A leucine on an exposed helix lies at the heart of this site on a DUF2508 domain-containing protein from Erysipelotrichales. The starting antibody Fv gathers light-chain side chains around it, while CDR-H3 reaches across to the target's C-terminus. All structures and binding outcomes here are computational estimates, and none has been measured.

Target: MNTGYEKEYAKAVSAGLDMLERANQLDKTANDLRPEVINSTNTQDLRAMQYLYLLAQARELRAWHEKLFG

Starting design: VH: EVQLVESGGGLVQPGGSLRLSCAASGFTLSSKSMNWVRQAPGKGLEWVSYIEKGDGTTYYADSVKGRFTISRDNAKNSLYLQMNSLRAEDTAVYYCARFLGNFPVGYVSLGLEYWGQGTLVTVSS VL: DIVMTQSPLSLPVTPGEPASISCRSSQSVLANAGYYNLDWYLQKPGQSPQLLIYLASRQASGVPDRFSGSGSGTDFTLKISRVEAEDVGVYYCMQGNLPYTFGQGTRLEIK

Co-folded model of the target and the binder:
């Protein structure tokens, strides 16, 4: 039943979904930090840097998904 | 960033013709499968047409087959919907839309992530 | 064509309460690779539709965790665990096997 083409498409679907799921998880982790970051009066709050880093990683994964699977 | 902008809507009499345009930016339109979706005033969404990436195989809803033609212009990075023999029931806001995924027909589509703002077509005497 | 039937068609909800919308297809919406090609969209007043859920249960980018999708075969459900005022609009399911078809829509309103 499965041809070589069908196996390759299934791998591509799974890989693309894994990338999108990871990007969503990064966004969710960032969103958990957002209330604390926005309300912080500490200019050296390392959670602000973590927040921005997580958003950047999510954006980068979605950009790669667009390039590879979009 | 991916953007889609429709234009060309307006008022037309029954039996008339109209061509809608959808300008794409942030991606090469011919490398992606594209859709037209419409919504009559106060009504639900109805898929209209699809053009496949690459060779440009086209598909149509039964309600528009033979009257509507989807096409694209690679040089202008634009999608078109030529609408002929228009009827009152074609009155709607027309959206162009693109799937998040770009897999072959019959595989997953990953949903219509990208939509334009829509353009209104009114077919009335 | 695959007919998509939503229920209820009108859904008044008190803010903070859960909501559930059903979508039934006349045939299986199974795609190649074994996924259900079933999407949920929200159209807020005056806006274009926005994707909430694809492949029956996967959240689109930026969609709050209170939105979840489930189901298999021909029966699918969208749940909102705690409705907020910004969730007002019309919800559509769509099946992604050509020719694509939408449900008739469910209008969610704050009562």
């Amino acid at each position: 039943m499965n041809t070589g083409y069908e196996k390759e498409y299934a791998k591509a679907v799974s890989a693309g979904l894994d990338m999108l799921e990871r990007a969503n998880q990064l966004d969710k982790t960032a969103n958990d930090l957002r209330p604390e970051v926005i309300n912080s009066t500490n200019t050296q709050d390392l959670r602000a840097m973590q927040y921005l880093y997580l958003l950047a990683q999510a954006r980068e994964l979605r950009a790669w998904h667009e390039k590879l699977f979009g | 960033e991916v953007q889609l902008v429709e234009s060309g809507g307006g008022l037309v009499q029954p039996g008339g013709s109209l061509r809608l345009s959808c300008a794409a930016s942030g991606f090469t339109l011919s490398s992606k499968s594209m859709n037209w979706v419409r919504q009559a005033p106060g009504k639900g969404l109805e898929w209209v047409s699809y053009i496949e990436k690459g060779d440009g195989t086209t598909y149509y809803a039964d309600s528009v087959k033979g009257r509507f033609t989807i096409s694209r212009d690679n040089a202008k990075n634009s999608l078109y919907l030529q609408m002929n023999s228009l009827r009152a029931e074609d009155t709607a806001v027309y959206y162009c839309a693109r799937f998040l995924g770009n897999f072959p027909v019959g595989y997953v589509s990953l949903g219509l992530e990208y939509w334009g703002q829509g353009t209104l077509v009114t077919v009335s005497s | 064509d695959i007919v998509m039937t939503q229920s209820p068609l009108s859904l008044p909800v008190t803010p903070g309460e859960p909501a559930s919308i059903s979508c039934r297809s006349s045939q299986s919406v199974l795609a190649n690779a074994g996924y259900y090609n079933l999407d949920w969209y929200l159209q807020k007043p005056g806006q274009s539709p926005q994707l909430l859920i694809y492949l029956a249960s996967r959240q689109a980018s930026g969609v709050p965790d209170r939105f979840s999708g489930s189901g298999s075969g021909t029966d699918f459900t969208l749940k909102i665990s705690r409705v907020e005022a910004e969730d007002v609009g019309v919800y559509y399911c769509m099946q992604g096997n050509l020719p694509y078809t939408f449900g008739q829509g469910t209008r969610l309103e704050i009562k």

Heavy- and light-chain residues carry H: and L:, and target residues have no prefix. Numbering runs sequentially along each chain.

## Trial 1: H:Leu110

Q: Is the H:p.Leu110Tyr variant predicted to outperform the starting design?

A: Yes, and it becomes the current lead. In CDR-H3, leucine only grazes Leu17, Leu20 and His65. Tyrosine packs against these, Val13 and Gly16, and hydrogen-bonds to the Val13 backbone. Its ring probably fills a largely nonpolar space that leucine leaves open.

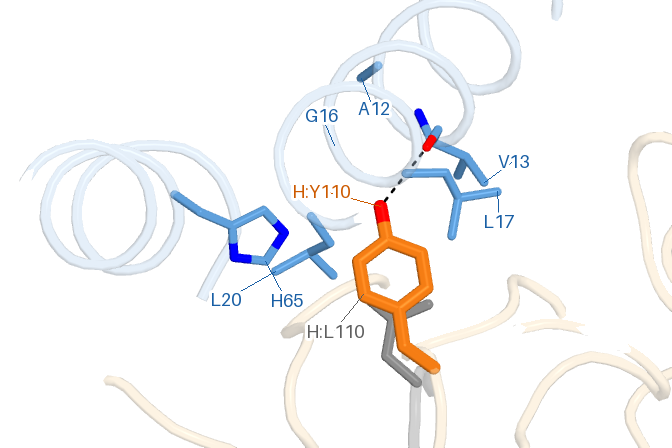
H:p.Leu110Tyr is shown with the old side chain gray, the new one orange, and target residues including Val13, Leu17 and His65 blue. The close-ups each come from a single predicted structure, whose polar contacts are dashed; only those that persist from model to model count as bonds in the text.

## Trial 2: H:Gly101

Q: Does the H:p.Gly101Tyr variant gain or lose predicted affinity?

A: It loses predicted affinity, so the lead stands. This CDR-H3 glycine skims Phe69 and Gly70, whereas tyrosine lies against Leu20, His65 and Glu66. Meanwhile, H:Arg98 loses its salt bridge to Glu66 and H:Lys32 releases Gly70. In this placement, the ring seems to cost more in polar contacts than it adds in packing.

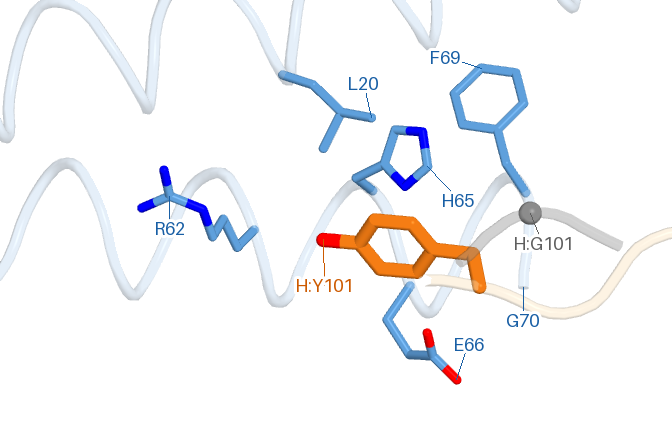
H:p.Gly101Tyr is shown with Leu20, His65, Glu66 and Gly70.

## Trial 3: H:Gly54 and H:Gly101

Q: Is H:p.Gly54Tyr with H:p.Gly101Tyr expected to improve, impair or maintain binding?

A: It is expected to impair binding severely, and neither mutation is kept. H:Tyr101 makes much the same trade as before, adding a hydrogen bond to His65. The steeper fall points to H:Tyr54 in CDR-H2, but neither residue there steadily touches the target, so contacts do not explain it.

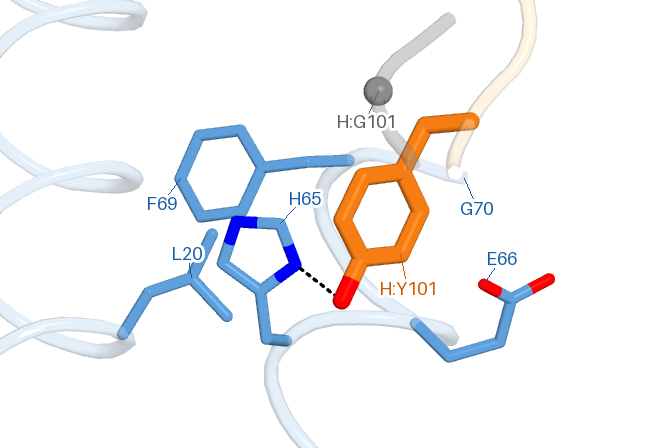
H:p.Gly101Tyr appears beside Leu20, His65 and Glu66.

## Trial 4: L:Leu55

Q: What is the predicted effect of L:p.Leu55Val on binding?

A: Positive, and the mutation joins the lead. In CDR-L2, leucine rests on Leu17, which the shorter valine hardly reaches. Neighbouring L:Tyr54 gains packing on Leu20, while L:Arg58 loses a salt bridge to Glu21. The smaller side chain may let its aromatic neighbour settle closer.

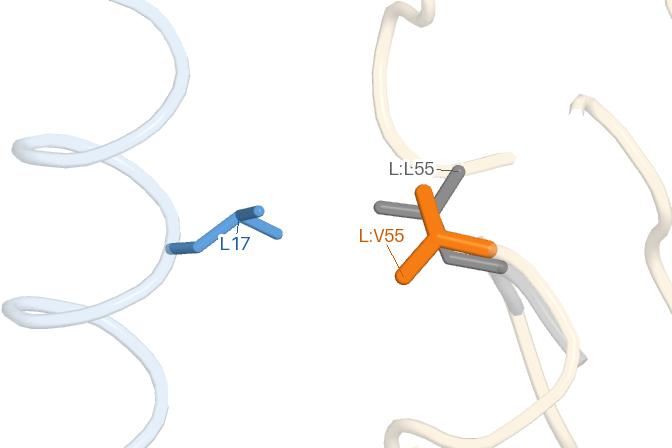
L:p.Leu55Val is shown next to Leu17.

## Trial 5: H:Phe103

Q: Does modelled binding rise after H:p.Phe103Trp?

A: No, it falls in the model, and phenylalanine stays. Tryptophan keeps this CDR-H3 position's contacts with Ala12, Val13 and Phe69 and adds Tyr9. Light-chain contacts also change, with L:Tyr54 leaving Leu20. The bulkier ring may disturb the wider fit, though the contacts give no clear cause.

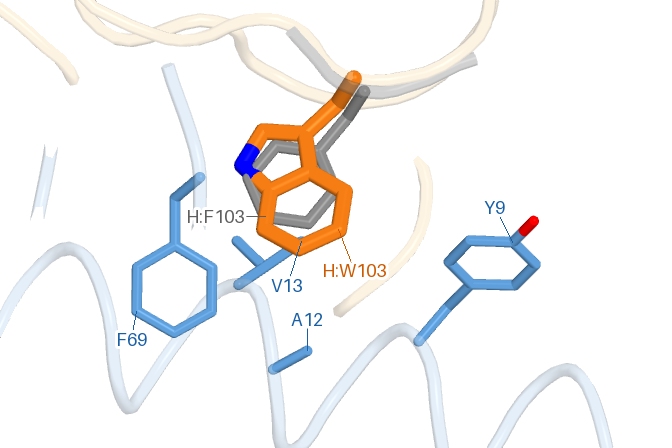
H:p.Phe103Trp is drawn among Tyr9, Ala12, Val13 and Phe69.

## Trial 6: H:Tyr110 and L:Arg58

Q: Is the variant with H:p.Tyr110Gly and L:p.Arg58Lys predicted to outperform the current lead?

A: No, it is predicted to underperform badly and is discarded. No reliable bound structure emerges. Glycine removes the ring that meets Gly16, Leu17, Leu20 and His65, whereas the CDR-L2 arginine only brushes Leu17 and Glu21. The missing ring is the likelier cause, but this trial does not isolate it.

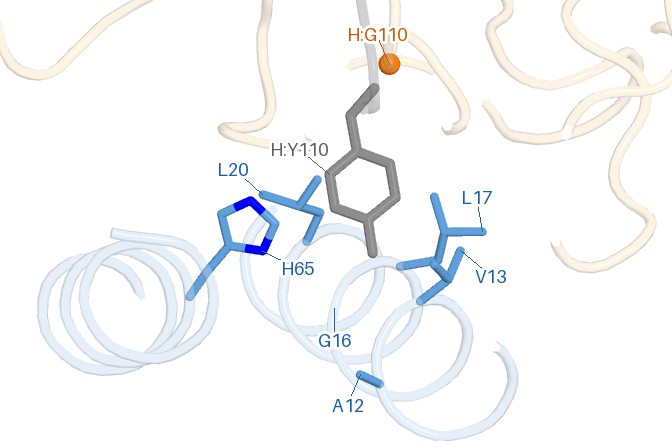
H:p.Tyr110Gly is shown with Val13, Leu17, Leu20 and His65.

## Trial 7: H:Asn102

Q: Does the H:p.Asn102Pro variant gain or lose computed affinity?

A: It loses a great deal of computed affinity and is dropped. In CDR-H3, asparagine touches Gly70 and forms a backbone-to-backbone hydrogen bond with Phe69. Proline lacks an amide hydrogen and restricts backbone angles, either of which could break that pairing. The variant's placement is too uncertain to confirm this.

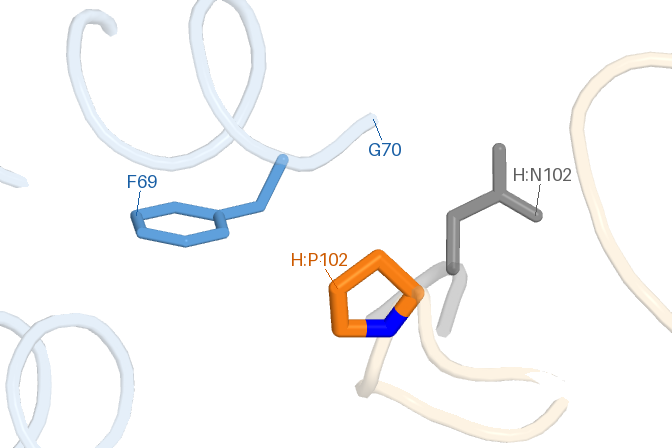
H:p.Asn102Pro appears with Phe69 and Gly70.

## Trial 8: CDR-H3, CDR-L1 and CDR-L2

Q: Are H:p.Gly101Tyr, H:p.Leu112Phe, L:p.Ala31Asp and L:p.Ser61Lys together expected to improve, impair or maintain binding?

A: They are expected to improve it, and all four enter the lead. Where glycine skims the C-terminus, H:Tyr101 now packs against Val13, Gly16, Leu17, His65 and Phe69. It takes over the hydrogen bond to the Val13 backbone from H:Tyr110. This time H:Arg98 keeps its salt bridge, while H:Lys32 and H:Lys53 gain hydrogen bonds to the backbones of Glu66 and Gly70, respectively.

H:Phe112 and L:Asp31, like their predecessors, make no lasting contact. L:Lys61 replaces serine's glancing contacts with packing on Arg62, despite their like charges. The tyrosine's new placement plausibly helps, but no single mutation can be credited, and the lead has also acquired L:Val55 since trial 2.

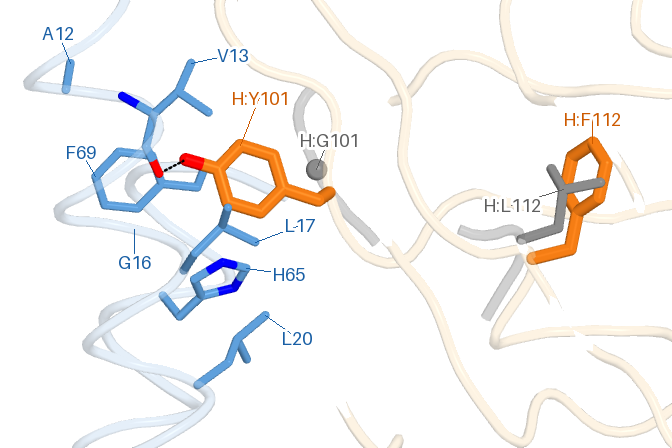
H:p.Gly101Tyr and H:p.Leu112Phe are shown with Val13, Leu17, His65 and Phe69.

## Trial 9: Along CDR-H3

Q: What is the predicted effect on binding of combining H:p.Arg98Ile, H:p.Leu100Phe, H:p.Tyr107His and H:p.Tyr110Leu?

A: Negative, strongly so, and the lead stands. H:Ile98 cannot form the Glu66 salt bridge, and H:Phe100 loses leucine's contact with Leu20. H:His107 keeps Tyr9 and hydrogen-bonds to it but leaves Val13, while H:Leu110 trades Val13 and Leu17 for Leu20. The whole binder shifts, so the blame cannot be apportioned.

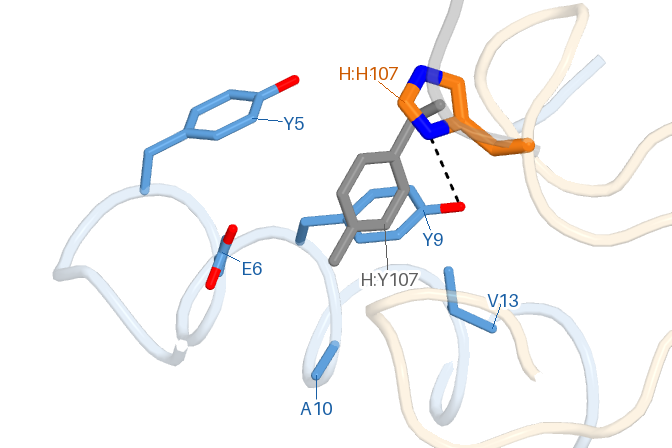
H:p.Tyr107His is drawn near Tyr9, Ala10 and Val13.

## Trial 10: CDR-H1, CDR-H3 and CDR-L2

Q: Does predicted binding rise after H:p.Lys32Leu, H:p.Arg98Pro, H:p.Phe103Gln and L:p.Lys61Arg?

A: No, it is predicted to fall sharply, and none is retained. The mutations remove the positive charges paired with Glu66, make a nonpolar partner of Phe69 polar, and preserve the charge beside Arg62. Losing the salt bridges may matter, but there is no dependable structure to inspect.

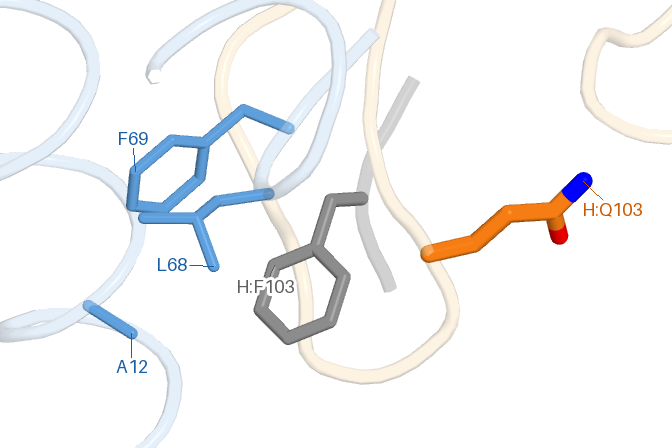
H:p.Phe103Gln is overlaid on the earlier design's pose beside Ala12, Leu68 and Phe69.

## Trial 11: L:Tyr54

Q: Is the L:p.Tyr54Trp variant predicted to outperform the current lead?

A: No, it is predicted to underperform, so tyrosine remains. Either ring at this framework position covers Leu17 and Leu20. With tryptophan, L:Arg58 reaches Leu17 but H:Tyr110 leaves Val13. The added bulk finds no new partner and may unsettle nearby packing.

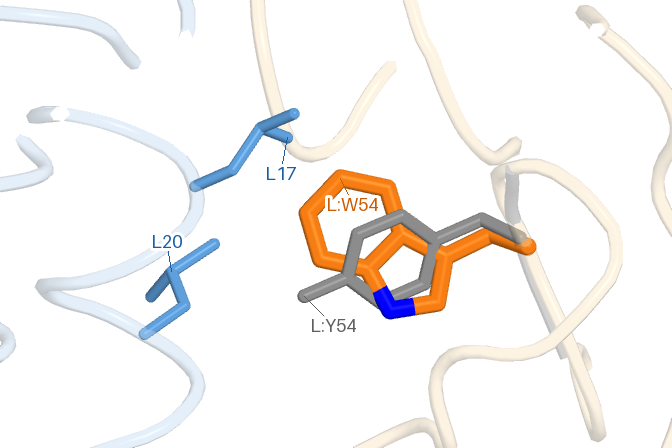
L:p.Tyr54Trp is shown against Leu17 and Leu20.

## Trial 12: H:Tyr110

Q: Does the H:p.Tyr110Val variant gain or lose predicted affinity?

A: It loses predicted affinity heavily and is set aside. Tyrosine presses on Val13 and Leu17, whereas valine scarcely reaches Leu17 and Leu20. H:Tyr101 also loses its hold on Val13, and L:Tyr54 leaves Leu20. Together with trial 1, this suggests that the ring supports a cluster that smaller aliphatic side chains cannot.

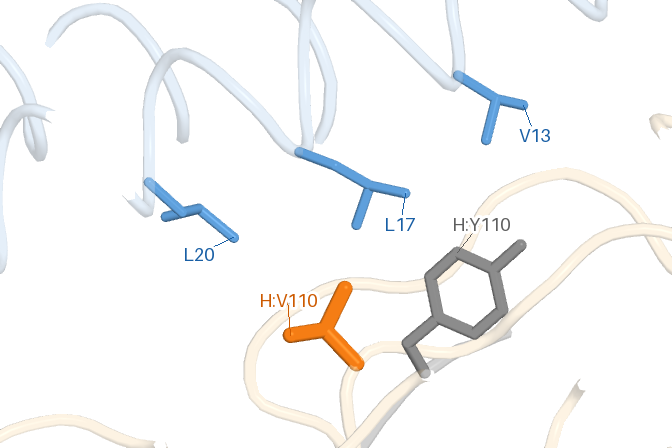
H:p.Tyr110Val appears with Val13, Leu17 and Leu20.

## Trial 13: H:Phe103

Q: Is H:p.Phe103Ile expected to improve, impair or maintain binding?

A: It is expected to roughly maintain binding, and the lead keeps phenylalanine. Both side chains pack against Phe69. Given the earlier tryptophan result, this position seems to suit a hydrophobic group of moderate size, aromatic or not.

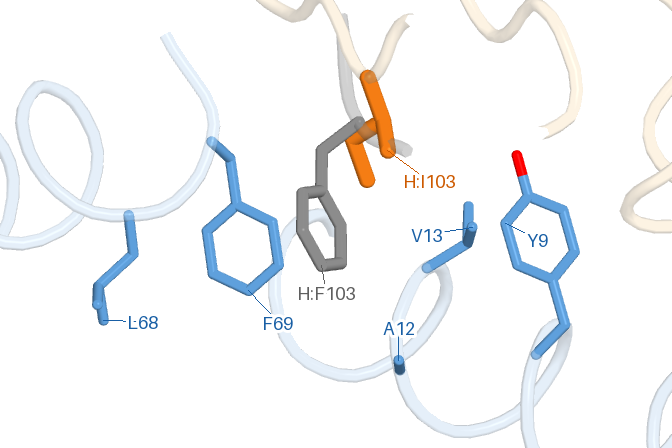
H:p.Phe103Ile is drawn with Tyr9, Ala12 and Phe69.

## Trial 14: H:Ser31 and H:Ser109

Q: What is the computed effect of H:p.Ser31Asp with H:p.Ser109Phe on binding?

A: Negative, so both serines stay. Neither position, in CDR-H1 and CDR-H3 respectively, holds the target before or after. Elsewhere, H:Lys53 loses its bond to Gly70, H:Tyr101 leaves His65, and Tyr9 passes from H:Tyr107 to H:Val105. The harm is probably indirect and could come from either mutation.

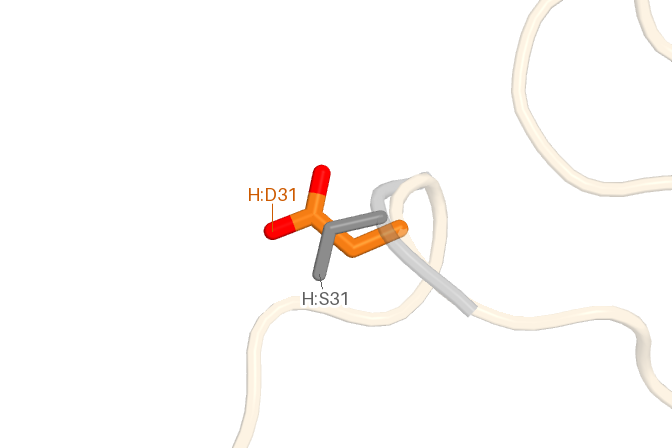
H:p.Ser31Asp is shown with no target residue near enough to draw.

## Trial 15: H:Val105 and H:Tyr107

Q: Does modelled binding rise after H:p.Val105Pro and H:p.Tyr107Gly?

A: Yes, it rises in the model, and both join the lead. H:Pro105, like the valine, makes no steady contact. H:Gly107 gives up tyrosine's packing on Tyr9 and Val13, yet the H:Val108 backbone gains a hydrogen bond to Tyr9. Rigid proline and flexible glycine may together favor a better CDR-H3 turn, though their separate effects are untested.

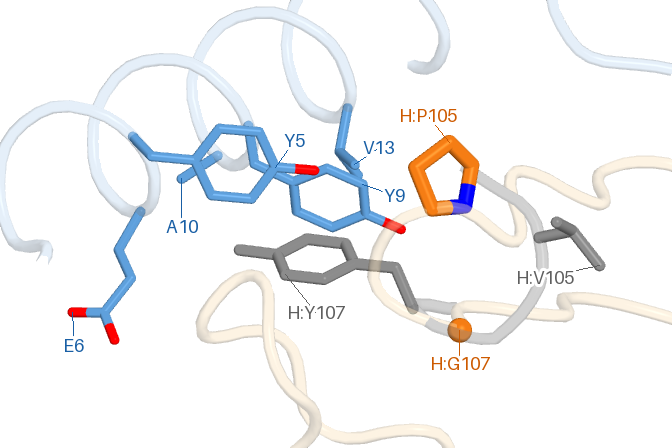
H:p.Val105Pro and H:p.Tyr107Gly are shown with Tyr5, Tyr9 and Val13.

## What the target wants

The trial 15 design is the best overall, with far better predicted binding than the start. It carries the mutations from trials 1, 4, 8 and 15.

Final design: VH: EVQLVESGGGLVQPGGSLRLSCAASGFTLSSKSMNWVRQAPGKGLEWVSYIEKGDGTTYYADSVKGRFTISRDNAKNSLYLQMNSLRAEDTAVYYCARFLYNFPPGGVSYGFEYWGQGTLVTVSS VL: DIVMTQSPLSLPVTPGEPASISCRSSQSVLDNAGYYNLDWYLQKPGQSPQLLIYVASRQAKGVPDRFSGSGSGTDFTLKISRVEAEDVGVYYCMQGNLPYTFGQGTRLEIK

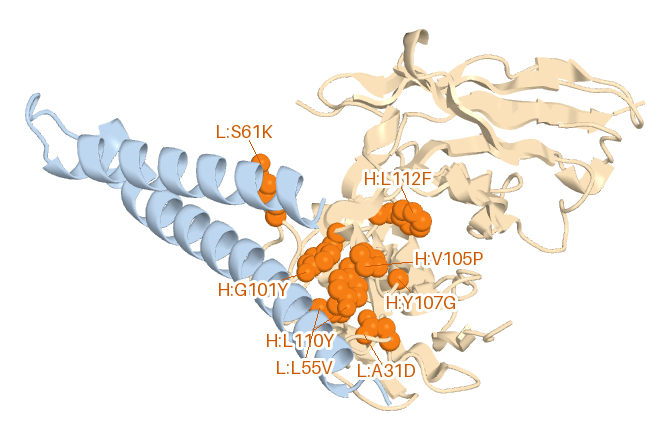
The final complex shows the target in pale blue and the binder in pale orange, with side chains that differ from the start as orange spheres.

The predictions favor tyrosines over the nonpolar helix face formed by Val13, Gly16, Leu17 and Leu20. H:Tyr110 has the clearest support, joined by L:Tyr54 and the untested L:Tyr35. H:Tyr101 appears to help when its surroundings let it face Val13 and leave Glu66 free. Nearby, valine is favored over leucine at L:55, and either phenylalanine or isoleucine serves at H:103.

Around this core, the favored designs keep positive H:Lys32 and H:Arg98 at Glu66, and the H:Asn102 backbone paired with Phe69. The best also has a proline and a glycine in CDR-H3, whose backbone hydrogen-bonds to Tyr9.

The predictions argue against shrinking H:Tyr110, placing proline at H:102, or putting tryptophan at H:103 or L:54. Less directly, they disfavor tyrosine at H:54 and removing the charged partners of Glu66.